Mutating a minibinder against a Clostridium phage head morphogenesis protein

The target is a phage head morphogenesis domain-containing protein from Clostridium, or possibly one domain of it.

Target sequence: MIPRKNTAKDLWKPKRRIEVMYKRRLKQLVKKLQRRLKELKTTEEFIKELRKVANSPEFKRYADREAMKMVTQLFTDAGHTWRETAKKNSKGKEIYEALKKELKGPIGGAINEQIQRNAYLIKSMPLNVSKDITEHVAKEVFKGRRAEAIAEDLQKKVPYMLESKAKLIARTEVSKTSTALTKARAENIGLRFYYWKTSEDVRTRDSHRKMQDVICSFNEPPSPEKANNEKFVGYYDPGCIWNCRCYASVIINIDDIKFPHKVYHNGKIQLMTKKDFLEIMI

Starting minibinder: NEEYIQKLFSDIKKDFENGNRNEVFIEIIALAVLAYDSSDDDDDDDDDLFSPFSDEEIDFLDKAISSI

All structures and changes in binding described here were predicted by computation, and none was measured.

The first mutant was Ile26Ala/Tyr36His, both in the binder's second helix. Ile26 had packed against the target's Lys100, Leu103 and Lys104, and Tyr36 against its Gln73 and Thr76. The predicted effect on binding was probably a wash, so the starting design stayed. Ala26 reached only Lys100, while His36 hydrogen-bonded to Thr72 and the Lys69 backbone. The new polar contacts may have offset the lost packing.

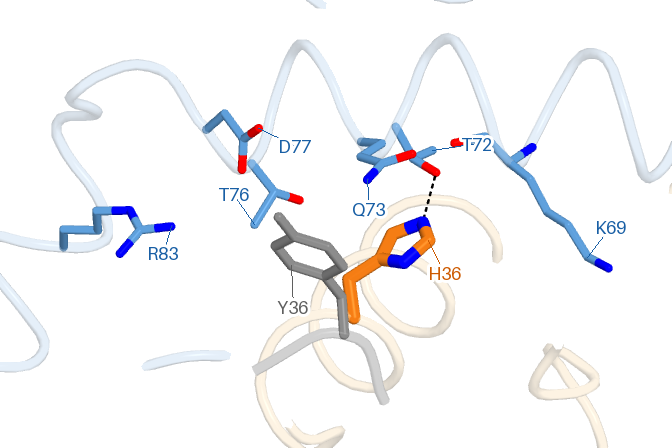
Tyr36His near the target's Lys69, Thr72, Gln73 and Thr76, with the old side chain gray, the new one orange and target residues blue. These views use one predicted model apiece and draw its polar contacts as dashes; the description keeps to bonds found in a majority of the models.

Next came Tyr4Phe/Phe50Asn/Ile68Leu. Tyr4, in the first helix, had rested on the target's Gly92, Lys93 and Tyr96. Phe50, in the long loop, had lain against Arg65, and the terminal Ile68 had grazed Asn112 and Gln116. On this prediction, the mutations would leave binding about the same, and they were dropped. Phe4 kept the tyrosine's partners, Asn50 had no lasting contact and Leu68 stayed peripheral. Neither the Tyr4 hydroxyl nor the Phe50 ring seemed essential.

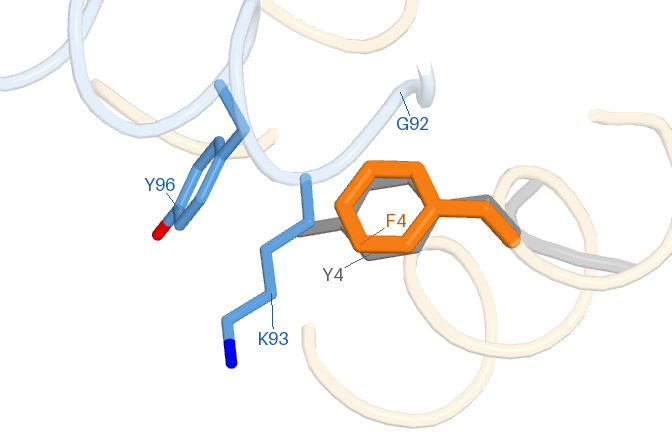
Tyr4Phe beside the target's Gly92, Lys93 and Tyr96.

Asp37Tyr replaced a residue late in the second helix that had formed a salt bridge with the target's Arg83 and touched Ala86. By the model's reckoning, this was a stronger binder, and it became the best design so far. Tyr37 gave up the salt bridge but packed against Trp82 and Ala86, and the binder's Val33 also reached Trp82. Covering the tryptophan was probably worth more than the charge pair, since water competes for exposed charges.

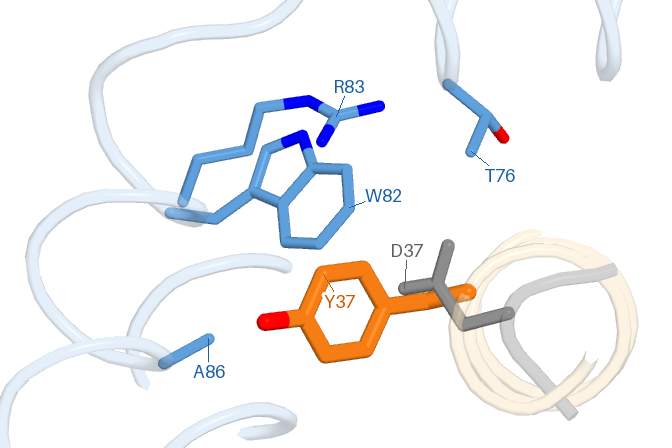
Asp37Tyr among the target's Thr76, Trp82, Arg83 and Ala86.

Val33Gly/Asp62Gln altered the second and third helices. Val33 had sat against the target's Phe75, Trp82 and Leu99, and Asp62 had paired with its Arg65. The prediction was a severe impairment, and the mutant was discarded. The model could no longer place the binder with confidence, so no new contacts could be read. Glycine removes hydrophobic packing and destabilizes helices, while glutamine cannot form a salt bridge. Either or both could have been responsible.

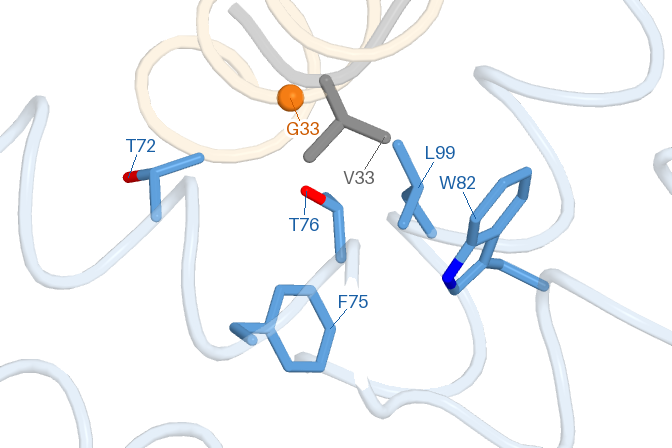
Val33Gly with the target's Phe75, Trp82 and Leu99.

Tyr36Val changed a second-helix ring that by then lay across the target's Thr72, Gln73 and Thr76. This mutation was predicted to weaken binding and was not kept. Val36 touched only Thr76, so it was probably too short to span that stretch of target helix.

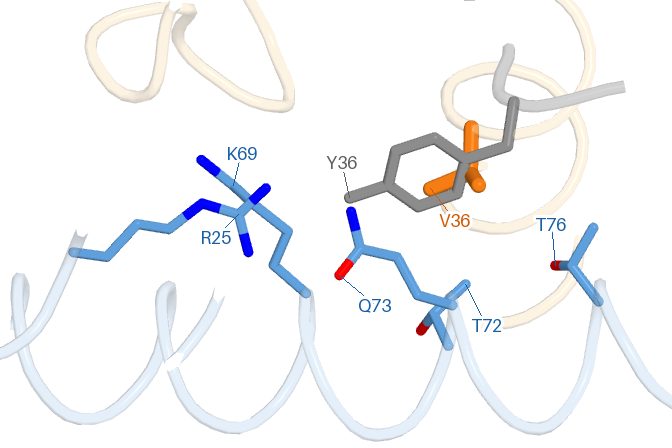
Tyr36Val facing the target's Thr72, Gln73 and Thr76.

Ser66Asn, in the third helix, replaced a serine that had hydrogen-bonded to the target's Asp64. The model rated this mutant a weaker binder than the best design so far, and serine stayed. Asn66 only brushed Asp64. Hydrogen bonds depend on distance and angle, and the longer amide apparently could not reproduce the geometry of the small hydroxyl.

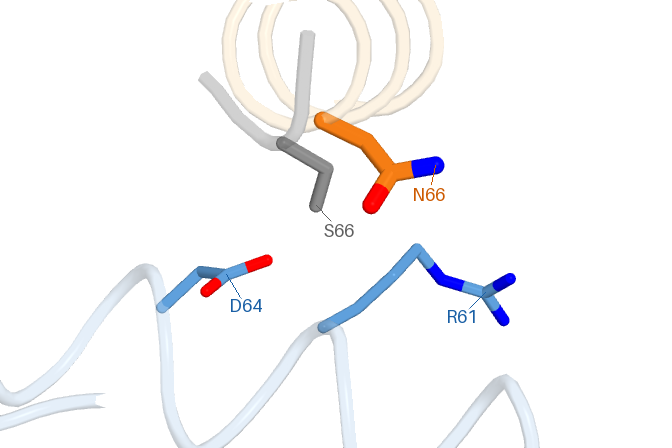
Ser66Asn near the target's Arg61 and Asp64.

Asp42Glu lengthened an acidic loop residue that had made only glancing contact with the target's Arg17. Its computed effect was close to neutral, and it was set aside. Glu42 was just as loosely associated with Arg17, suggesting that extra reach with the same charge offered little here.

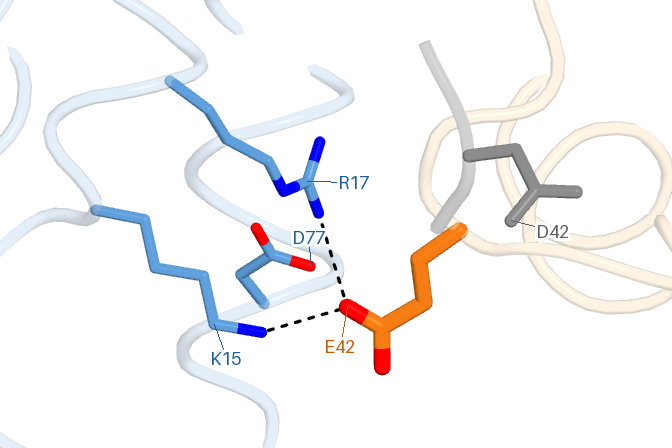
Asp42Glu near the target's Lys15, Arg17 and Asp77, with the old binder overlaid on the new pose.

Phe25Leu/Ile29Thr/Asp41Pro combined changes in the second helix and the loop. Phe25 had covered the target's Gly108, Ile111 and Asn112, Ile29 had nestled among Met68, Leu103 and Ile111, and Asp41 had formed a salt bridge with Arg17. Together the mutations were expected to make binding weaker, and none was retained. Leu25 kept only Asn112, Thr29 kept only Leu103, and Pro41 lost the salt bridge. Thinner cover over the hydrophobic patch around Ile111 was a plausible cause, though the effects could not be separated.

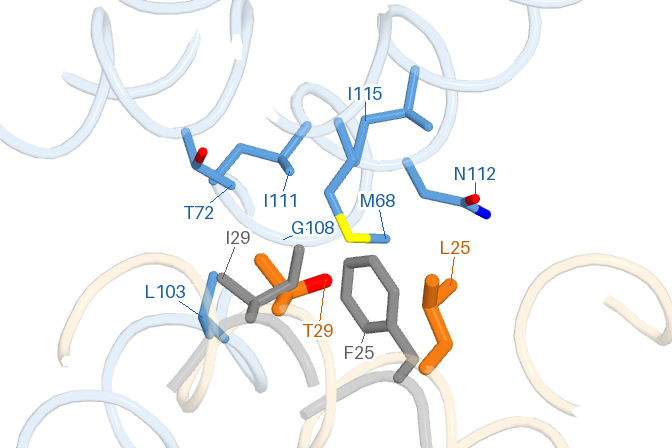
Ile29Thr and Phe25Leu against the target's Met68, Leu103, Gly108, Ile111 and Asn112.

In Asn1Asp/Asp43Phe, the binder's first residue had skimmed the target's Gly92, and Asp43, in the loop, had had no regular partner. By the model's estimate, the mutant bound about as well as the best design so far, which stayed in place. Asp1 made no steady contact, while Phe43 packed against Arg17 and Met21. Pinning down a flexible loop costs entropy, which may explain why the added packing brought no clear gain.

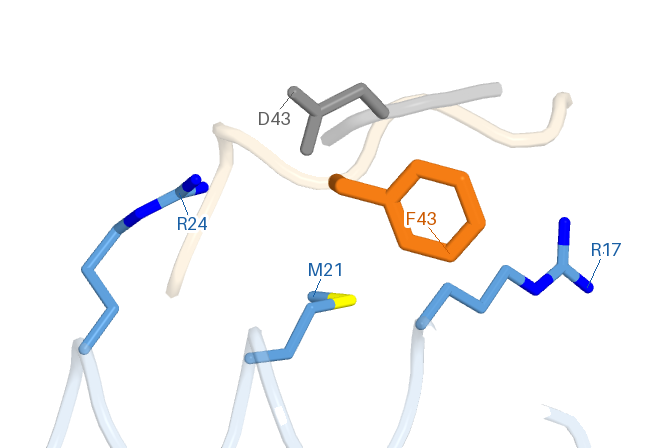
Asp43Phe beside the target's Arg17, Met21 and Arg24.

Tyr36Ile returned to the second-helix tyrosine lying on the target's Thr72, Gln73 and Thr76. The model indicated a probable improvement, and this became the best design so far. Ile36 kept all those partners. With one more carbon than valine, it seemed long enough to span the site, and it may have fitted more snugly than the ring, although the contacts alone did not explain its advantage over tyrosine.

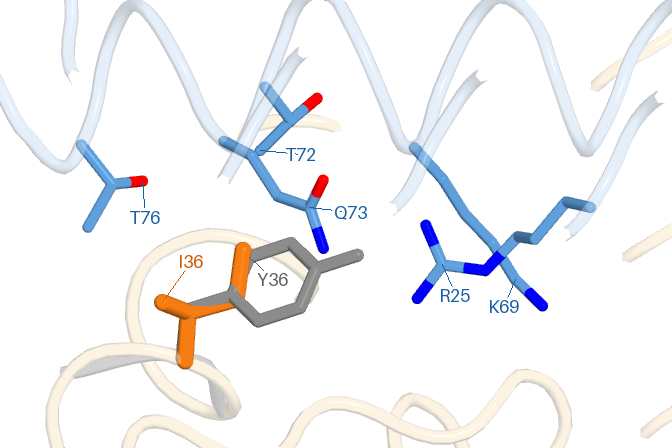
Tyr36Ile against the target's Thr72, Gln73 and Thr76.

Ile28Leu/Asp43Ile/Asp55Lys changed the second helix, the loop and the third helix, respectively. Ile28 and Asp55 had had no stable contact with the target, and Asp43 now just brushed its Arg17. On this prediction, binding would be stronger, so all three mutations were carried forward. Leu28 lightly touched Met68, Ile43 grazed Arg25 and Gln73, and Lys55 stayed clear of the target. Such faint contacts did not account for the gain, and no single mutation could be credited.

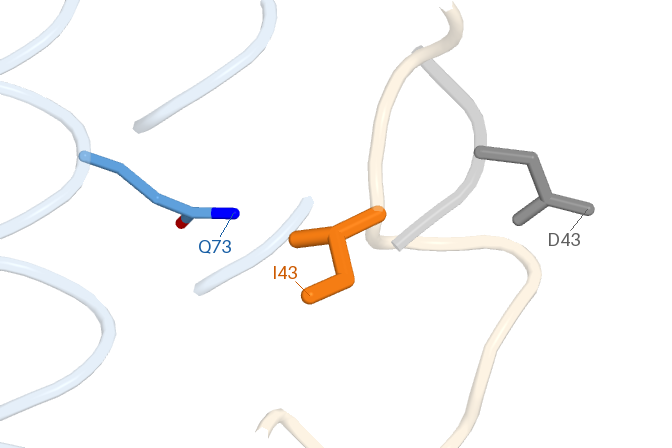
Asp43Ile near the target's Gln73, with the old binder overlaid on the new pose.

Ile65Asn replaced a third-helix residue that had packed against the target's Asp64, Arg65 and Met68. The computed result was a weaker binder, and isoleucine stayed. Asn65 still touched Met68 and gained a hydrogen bond to the Asp64 backbone, but lost Arg65. That bond probably did not repay the cost of putting a polar amide on a largely nonpolar surface.

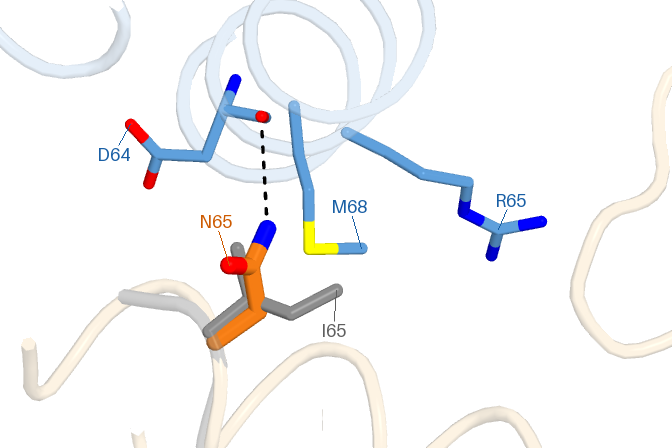
Ile65Asn with the target's Asp64, Arg65 and Met68.

In Tyr37Gln/Asp47Pro, the second-helix tyrosine had rested on the target's Trp82 and Ala86, and the loop aspartate had only just reached Lys69. The pair was a likely improvement in the model and became the best design so far. Gln37 still packed against Trp82, and the Pro47 backbone hydrogen-bonded to Lys69. The binder's Asp46 also settled against Met21 and Arg25, and its Ile29 reached Phe75. Proline may have stiffened the loop in a useful shape, while glutamine showed that contact with Trp82 did not require a ring. Neither mutation was tested alone.

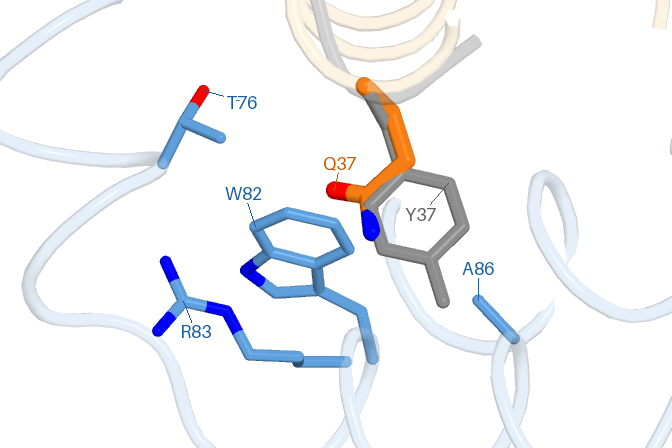
Tyr37Gln among the target's Thr76, Trp82, Arg83 and Ala86.

Ile29Val trimmed one carbon from a second-helix side chain surrounded by the target's Met68, Phe75, Leu103 and Ile111. This was predicted to make binding weaker, and it was dropped. Val29 reached only Leu103, just as threonine had. Because valine is nonpolar, the result suggested that this pocket needed length as well as hydrophobicity.

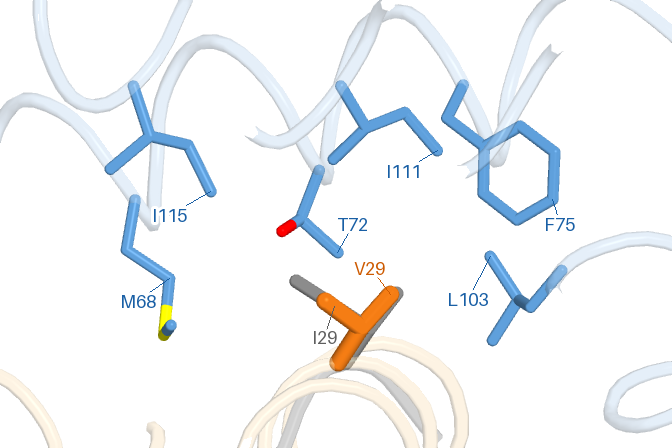
Ile29Val amid the target's Met68, Phe75, Leu103 and Ile111.

Tyr4Leu removed the first-helix ring lying on the target's Gly92, Lys93 and Tyr96. The model judged the mutant about as good a binder as the best design so far, and tyrosine was left in place. Leu4 touched only Gly92, so the lost contacts, at the edge of the interface, probably contributed little.

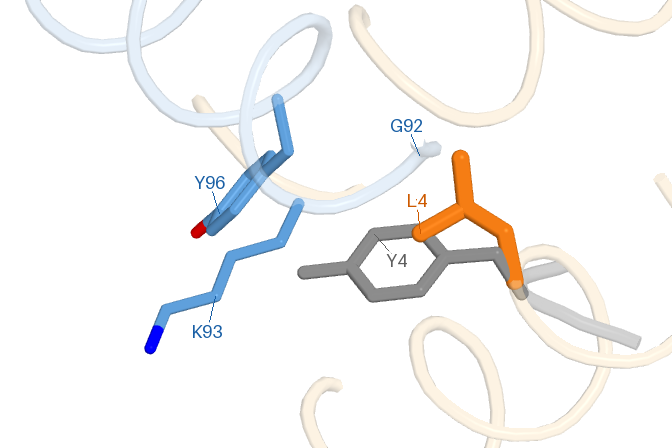
Tyr4Leu beside the target's Gly92, Lys93 and Tyr96.

Glu23Trp/Ala32Val enlarged two residues of the second helix. Glu23 had no steady partner at this stage, and Ala32 had sat against the target's Thr72. The predicted effect was a large impairment, and the mutant was discarded. Trp23 packed against Lys100 and Lys104, and Val32 against Met68 and Thr72, but the binder's Ile26 lost Lys104, its Ile65 lost Arg65 and its Asp46 lost a hydrogen bond to Gln73. Added bulk may have pushed the helix out of its seat, though which mutation mattered more was unclear.

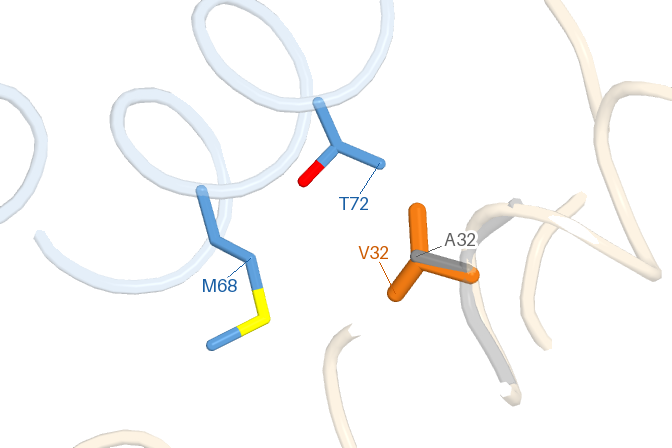
Ala32Val facing the target's Met68 and Thr72.

In Tyr4Phe/Gln37Glu, the first-helix tyrosine had contacted the target's Gly92, Lys93 and Tyr96, and the second-helix glutamine its Trp82. On this prediction, binding would be essentially unchanged, so neither mutation was adopted. Phe4 again kept the same partners, while Glu37 left Trp82 to pack against Thr76 and Arg83. Its longer chain may have supplied packing that the original aspartate lacked, making up for the lost tryptophan contact.

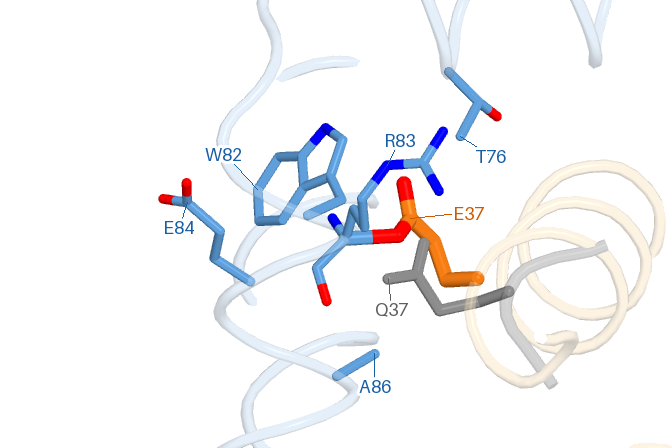
Gln37Glu among the target's Thr76, Trp82 and Arg83.

The best design overall was therefore the one reached with Tyr37Gln/Asp47Pro. Relative to the start, it carried Ile28Leu/Tyr36Ile/Asp37Gln/Asp43Ile/Asp47Pro/Asp55Lys. It was predicted to bind far better, with a confidently modelled interface.

Final sequence: NEEYIQKLFSDIKKDFENGNRNEVFIELIALAVLAIQSSDDDIDDDPDLFSPFSKEEIDFLDKAISSI

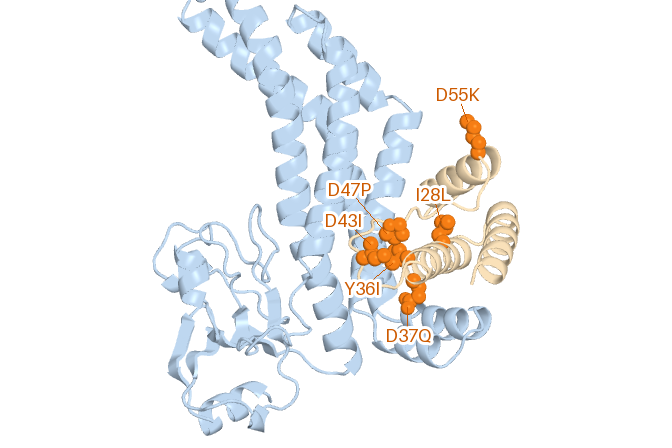
The final complex, with the target pale blue, the binder pale orange and side chains that differ from the start shown as orange spheres.

The predictions favored a binder whose second helix laid well-fitted nonpolar side chains on the target. Isoleucine at binder position 29 filled the pocket formed by the target's Met68, Phe75, Leu103 and Ile111, and isoleucine at 36 spanned Thr72, Gln73 and Thr76. Valine fell short at both. The binder's Phe25 and Val33 extended this hydrophobic face, though they were only changed alongside other residues. Position 37 did best with a side chain longer than aspartate, able to reach the target's Trp82 or pack nearby.

On the third helix, the predictions favored nonpolar Ile65 against the target's Met68 and a small hydroxyl at 66 for its Asp64. The best design also paired binder Asp62 with the target's Arg65, and held a loop containing Asp46 and Pro47 against its Arg25 and Lys69. Binder positions 4 and 42 tolerated the changes tried. The changes to avoid were shortening the central hydrophobic side chains, putting asparagine at 65 or 66, and above all combining glycine at 33 with loss of the charge at 62, or adding bulk at 23 and 32 together.